A glycine in the middle of a helix, with no side chain to cover its backbone, marks this site on the flagellar protein FliS from Sphingomonadales. The binder was a 63-residue helical miniprotein. All structures were computed, and every change in binding described here was a prediction rather than a measurement.

The target sequence: MEGASPHRLVSILYEELQNALAGAIRAREGGQDVAANSQMARAKSILAALEAGLDFDRGGTLATTLCGIYRAMQRQLANTPNDVEKLNEVRSGVANLAESWRALVA

The starting binder: HISKRNQVTALLNLVKALINIGQPKTLEEIKSVIREEADDFGFSEEVYEEAVSRAKEVLEEQQ

That glycine, G93, lay in a target helix running on through L97, S100 and L104, beside another bearing T61, L62, T65 and I69. The binder's first helix lay along both, while its second reached T61 and L62. Below, residues numbered above 60 are the target's, and all mutations are in the binder. The parent sequence means the best design at the time.

The first mutant, A10->E, replaced a first-helix alanine that rested against target S100 and L104 and hydrogen-bonded to S100 through its backbone. It was predicted to bind far worse. No reliable complex emerged, probably because a long, charged side chain could not fit where the helices came so close.

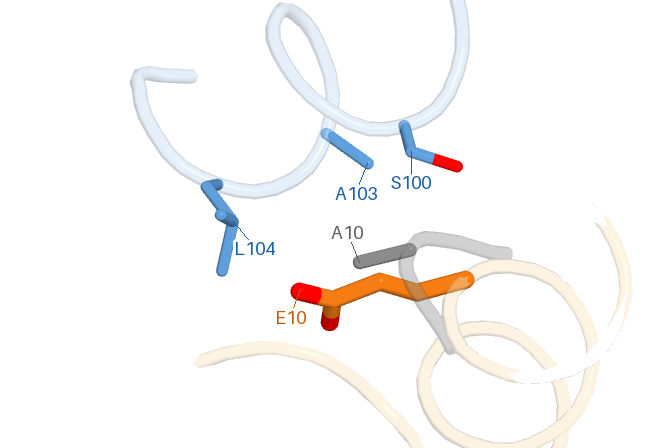
A10->E near S100, A103 and L104, with the old side chain gray, the new one orange and target residues blue. Throughout, dashed lines are the polar contacts of just the one model drawn; some don't hold up in repeat predictions, and the text doesn't count them.

F41->M changed a second-helix phenylalanine lying against target L62 and L104. The modelled interaction got much stronger, and the mutant became the parent sequence. Methionine kept both contacts, while binder N13 and N20 gained hydrogen bonds to N96 and N20 reached G93. A flexible hydrophobic chain may have let the first helix settle better than the rigid ring had.

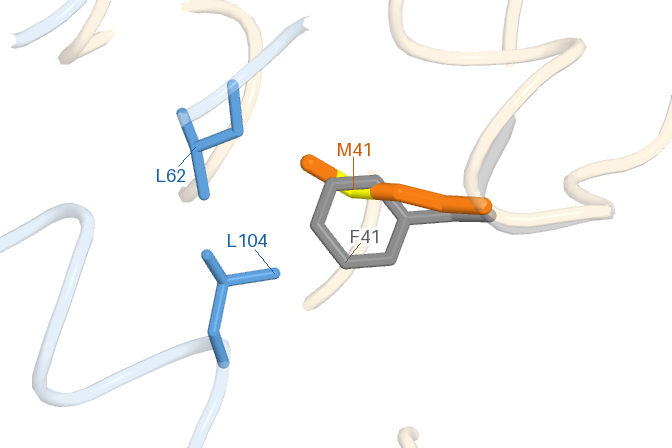
F41->M beside target L62 and L104.

In the second helix, E36->H altered a glutamate that touched target T61. Predicted binding was about the same, and the parent sequence stayed. Histidine only grazed T61, suggesting that neither this contact nor the negative charge mattered much.

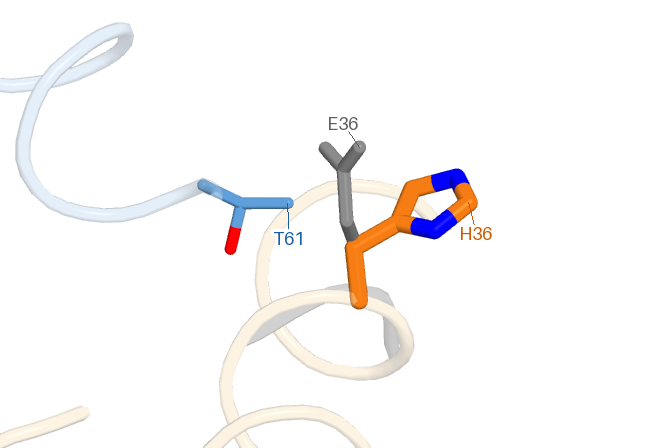
E36->H beside target T61.

L12->V/L18->Q/N20->A/E36->T combined three first-helix mutations with one in the second. L12 had no steady target contact, L18 touched I69, N20 met S92 and G93 and hydrogen-bonded to N96, and E36 touched T61. This mutant was expected to be a stronger binder, and all four mutations were carried forward. V12 stayed off the interface, Q18 and T36 kept their predecessors' partners, and A20 retained only S92. The hydrogen bonds from positions 13 and 20 to N96 disappeared, so the contacts did not explain the gain, and no single mutation could be credited.

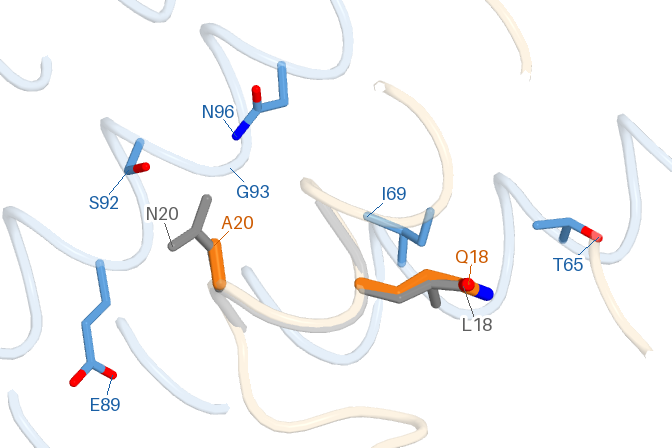
N20->A and L18->Q with target T65, I69, S92, G93 and N96.

N13->S shortened a first-helix residue that spanned target N96, E99 and S100. The mutation was predicted to be harmless, with no gain to warrant keeping it. Serine held E99 and S100 but fell short of N96, a contact that seemed dispensable.

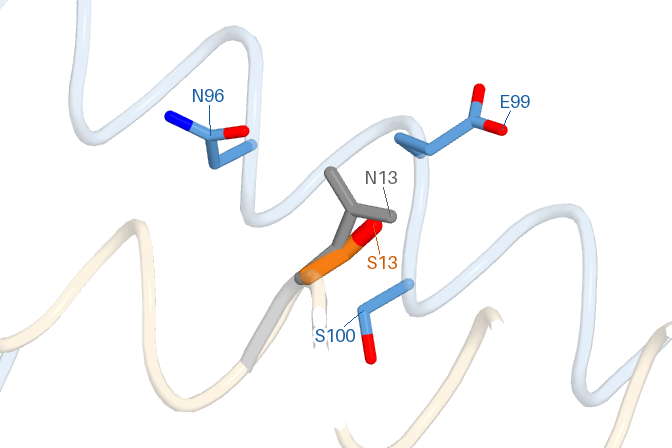
N13->S opposite target N96, E99 and S100.

In the loop after the first helix, Q23->E put a charge on a residue that only brushed target G68 and A72. The modelled interaction held steady, and glutamine stayed. Glutamate touched A72 and formed a salt bridge with R75, but exposed ion pairs compete with water, which may be why it added nothing.

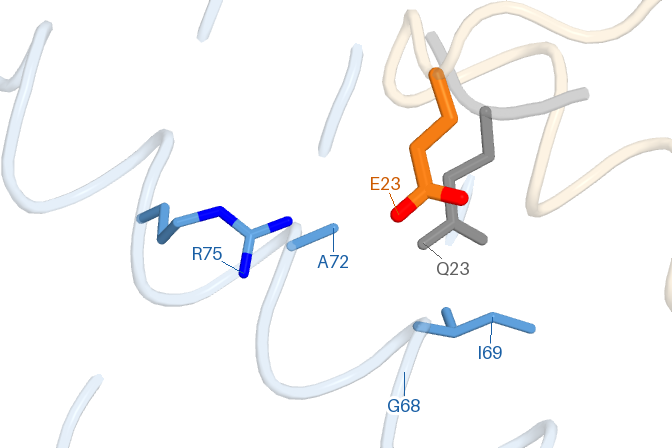
Q23->E near target G68, A72 and R75.

M41->L exchanged the methionine lying against target L62 and L104 for a branched side chain. The mutant was predicted to bind about as well and was not adopted. Leucine only skimmed L104, and binder I21 lost its contact with A72. The position apparently tolerated another medium-sized aliphatic residue, even with looser packing.

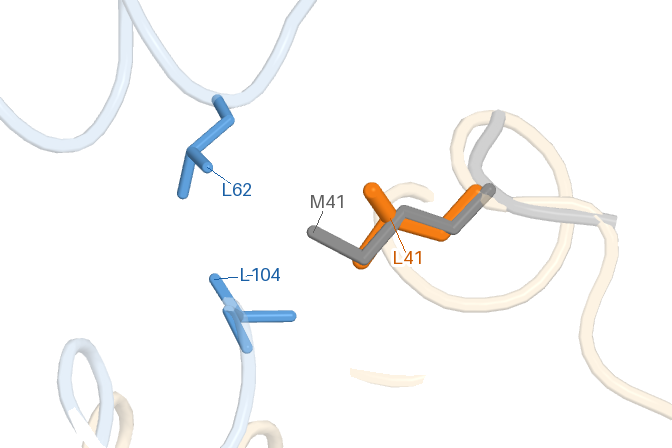
M41->L beside target L62 and L104.

L14->V/Q23->M/M41->A/F43->L changed L14, which met target L62 and T65, and M41, which met L62 and L104. It also changed two loop residues, Q23 lightly touching G68 and A72, and F43 lightly touching L104. This mutant was expected to be a weaker binder and was dropped. V14 made only glancing contacts, A41 and L43 had no steady ones, and I21 lost A72, although M23 reached I69 and A72. Thinner hydrophobic cover around L62 and L104 was a plausible cause, but the individual effects could not be separated.

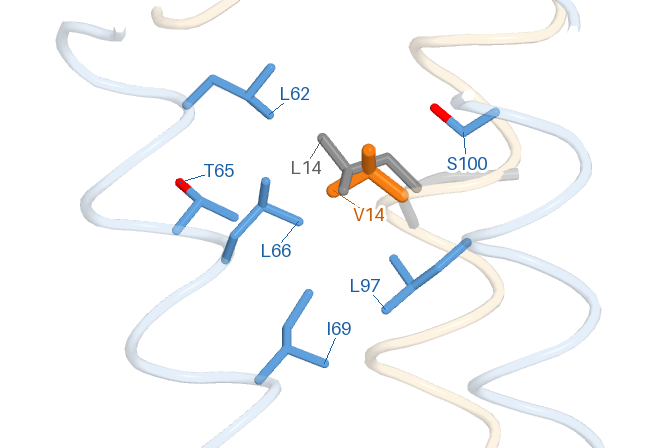
L14->V facing target L62, T65, I69 and S100.

P24->I replaced a loop proline that had no steady contact with the target. It was predicted to be helpful and entered the parent sequence. Isoleucine made no steady contact either, but the backbone of binder K16 gained a hydrogen bond to N96, while I21 lost A72. The effect was presumably indirect, perhaps because removing proline's backbone restraint let the loop and first helix adjust.

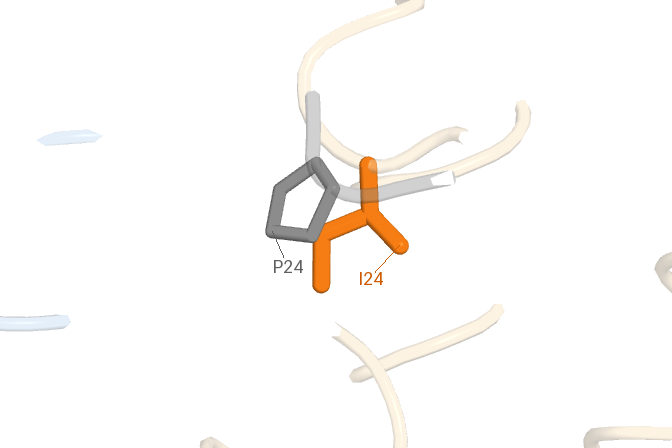
P24->I, with no target residue close enough to be drawn.

A17->N enlarged the first-helix alanine that sat against target G93 and L97. The mutant was predicted to bind far worse and was discarded. It gave no dependable bound structure. Glycine lets a neighboring helix approach closely, so the amide probably lacked room, as well as hydrogen-bond partners beside L97.

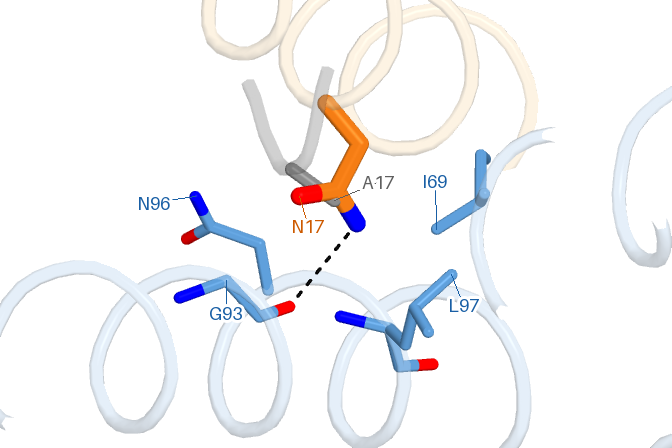
A17->N facing target I69, G93, N96 and L97.

One helical turn along, A20->Q lengthened a residue touching target S92. Predicted binding hardly moved, so alanine remained. Glutamine reached E89 and G93 as well as S92, while the K16 hydrogen bond to N96 was lost. This position seemed open enough to accept a long polar chain without profiting from it.

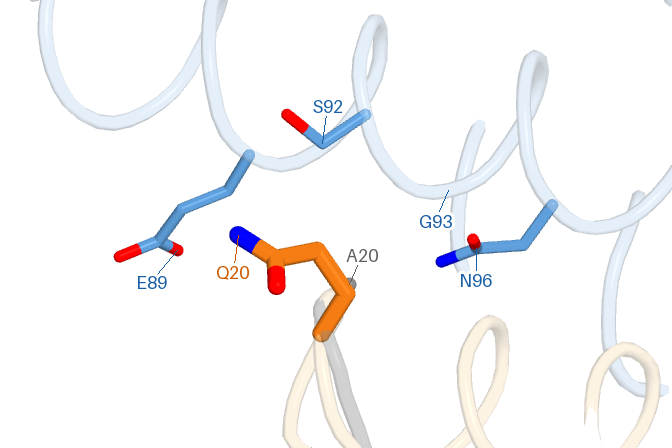
A20->Q near target E89, S92, G93 and N96.

I21->G removed a side chain that lay against target I69 and M73 at the end of the first helix. The modelled interaction got much weaker, and isoleucine was retained. Glycine only brushed A72. Binder A10 and Q23 picked up S100 and A72, but A20 lost S92, and the hydrogen bonds of K16 to N96 and D40 to T61 vanished. Losing a hydrophobic anchor, perhaps along with some helix stability, appeared to shift the whole interface.

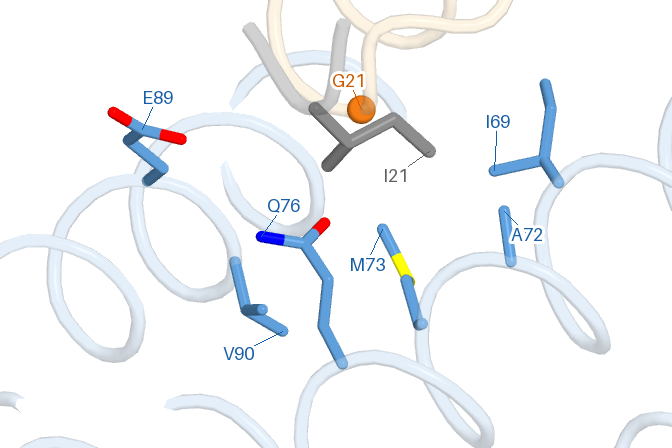
I21->G opposite target I69, A72 and M73.

A20->V put a branched hydrophobic residue in place of the alanine beside target S92. It was predicted to be neutral and was not kept. Valine still touched S92, while K16 lost its hydrogen bond and I21 lost I69. Extra bulk seemed to find nothing useful at this polar edge.

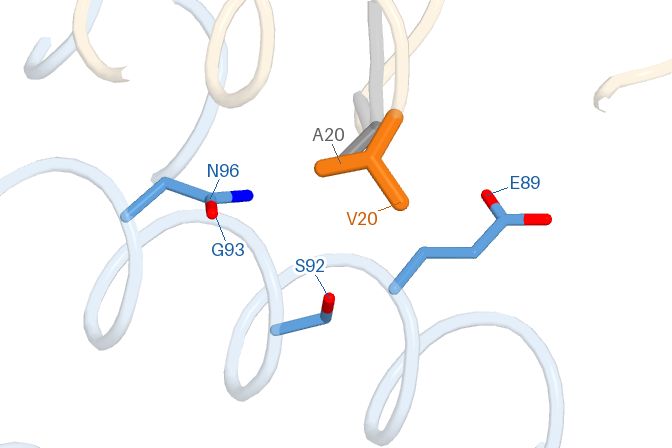
A20->V near target E89, S92, G93 and N96.

S32->A changed a second-helix serine with no steady target contact. The mutant was expected to be an equally good binder, and the parent sequence stood. Alanine also stayed clear of the target, and its greater helix preference apparently made little difference.

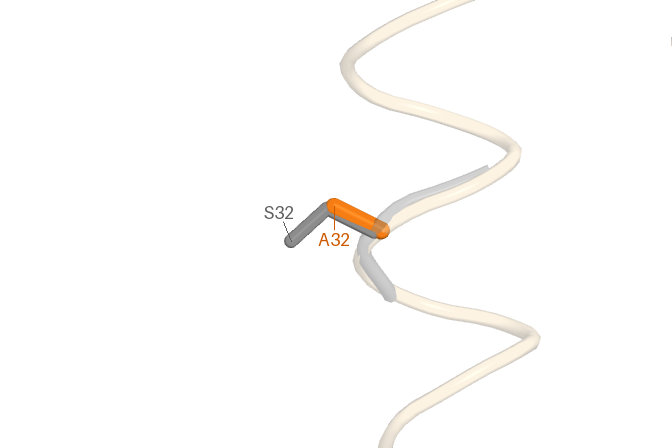
S32->A, with no target residue near enough to show.

N13->S/Q18->L/F43->W/V58->A altered N13, which touched target N96, E99 and S100, Q18 against I69, F43 at the fringe of L104, and the third-helix V58, away from the target. The mutant was predicted to bind far worse and was set aside. S13 lost N96, L18 kept I69, and neither W43 nor A58 touched the target steadily. Despite new contacts from A10 and Q23, binder T9 lost E99, and hydrogen bonds from K16 to N96 and Q23 to G68 disappeared. Serine had been harmless in an earlier parent sequence and leucine was the starting residue, so W43 or A58 may have disturbed the binder's own packing, though neither was tested alone.

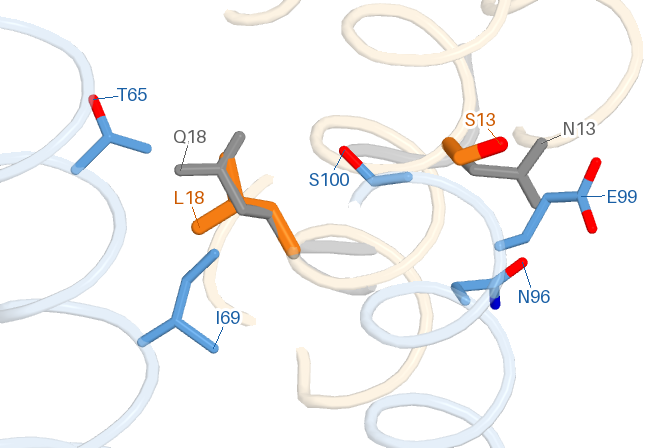
N13->S and Q18->L with target T65, I69, N96, E99 and S100.

Q23->E was tried again, this time where the glutamine touched target I69 and hydrogen-bonded to the backbone of G68. The modelled interaction was essentially unchanged, and glutamine stayed. Glutamate touched A72 without a salt bridge, and I21 lost I69. The G68 hydrogen bond therefore looked optional.

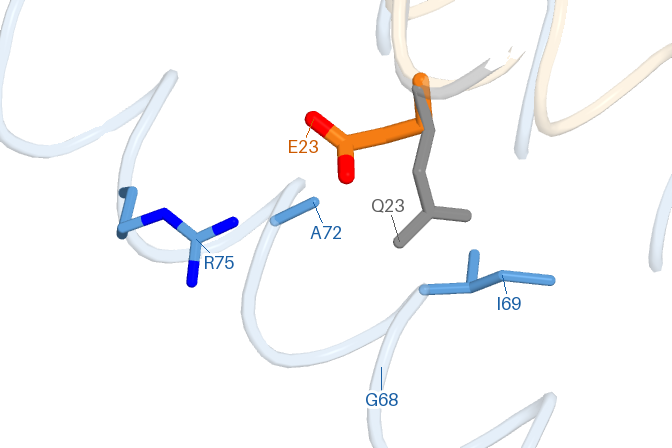
Q23->E near target G68, I69, A72 and R75.

K16->L replaced a first-helix lysine that lay against target N96 and hydrogen-bonded to it through the backbone. The mutation was predicted to be harmless but no improvement, and was not carried forward. Leucine kept the contact without the hydrogen bond, suggesting that neither that bond nor the positive charge was essential.

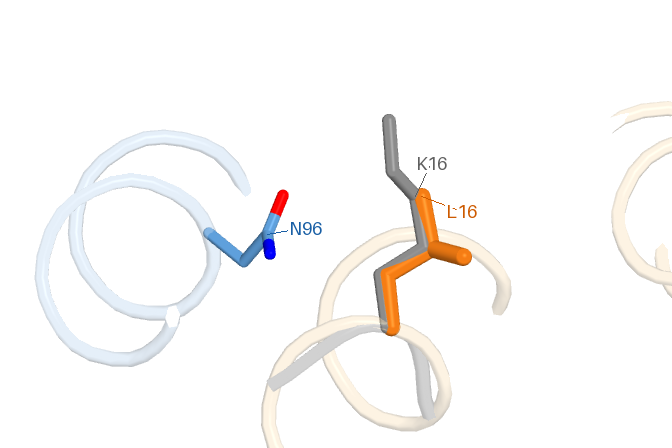
K16->L beside target N96.

N13->K/A17->L/Q23->N/F43->M changed the residues facing target N96, E99 and S100 (N13), G93 and L97 (A17), G68 and I69 (Q23), and the edge of L104 (F43). This mutant was expected to be a much weaker binder and was rejected. No trustworthy complex was obtained. Crowding at position 17 was the leading suspect, since hydrophobic leucine, like polar asparagine earlier, is much larger than alanine, but the other mutations may have contributed.

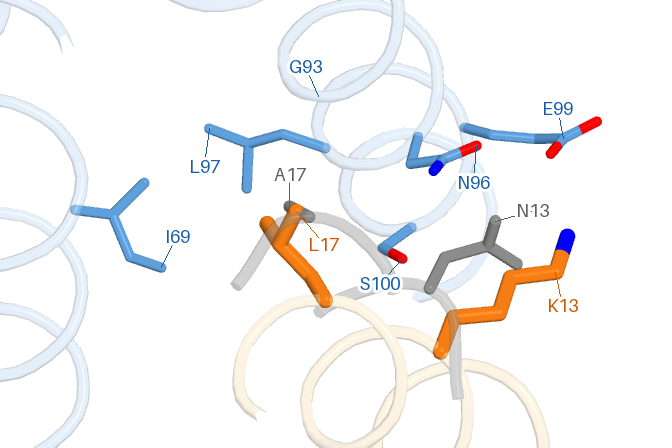
A17->L and N13->K facing target G93, N96, L97, E99 and S100.

N13->H placed a ring where asparagine met target N96, E99 and S100. It was predicted to bind about as well as the parent sequence, which was retained. Histidine kept those contacts and hydrogen-bonded to N96, while K16 lost its bond to the same residue. Together with the serine result, this suggested room for polar side chains of different sizes.

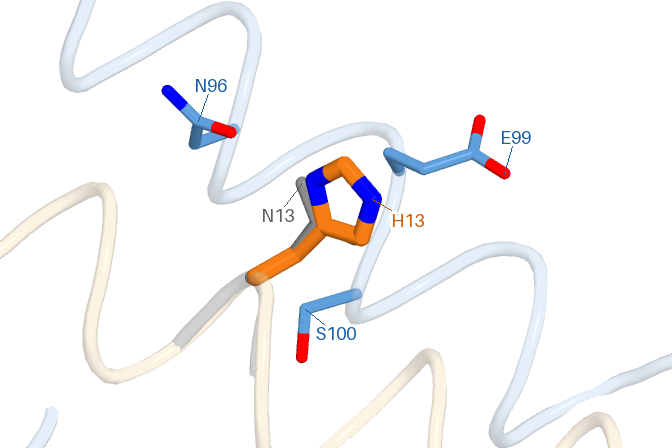
N13->H opposite target N96, E99 and S100.

The best design overall carried L12->V/L18->Q/N20->A/P24->I/E36->T/F41->M. It was predicted to bind far better than the starting binder, with a confidently modelled interface.

Its sequence: HISKRNQVTALVNLVKAQIAIGQIKTLEEIKSVIRTEADDMGFSEEVYEEAVSRAKEVLEEQQ

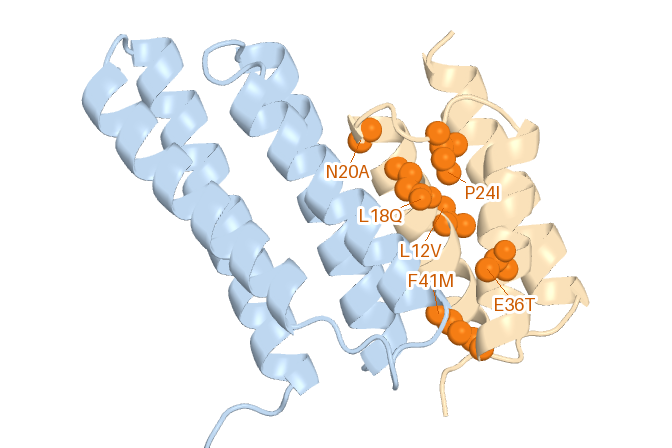
The final complex, with the target pale blue, the binder pale orange and side chains that differ from the start as orange spheres.

The predictions favored a closely fitting first helix, with alanine at binder position 10 against target S100 and L104, and at position 17 against G93 and L97. They favored a sizeable hydrophobic side chain at 21, covering I69 and M73, and methionine or leucine over phenylalanine at 41, near L62 and L104. L14 against L62 and T65 looked worth keeping, although it was changed only in combination. Binder E37 and D40 hydrogen-bonded to the target's T61 region in both the starting and final designs, but their importance went untested. Away from the contacts, isoleucine was preferred to proline at loop position 24.

Positions 13, 16, 20, 23 and 36 accepted substitutions, and adding a hydrogen bond or salt bridge at these edges brought no predicted gain by itself. The predictions argued chiefly against larger side chains at 10 and 17, stripping the side chain from 21 and, less certainly, shrinking the hydrophobic residues around target L62 and L104 together.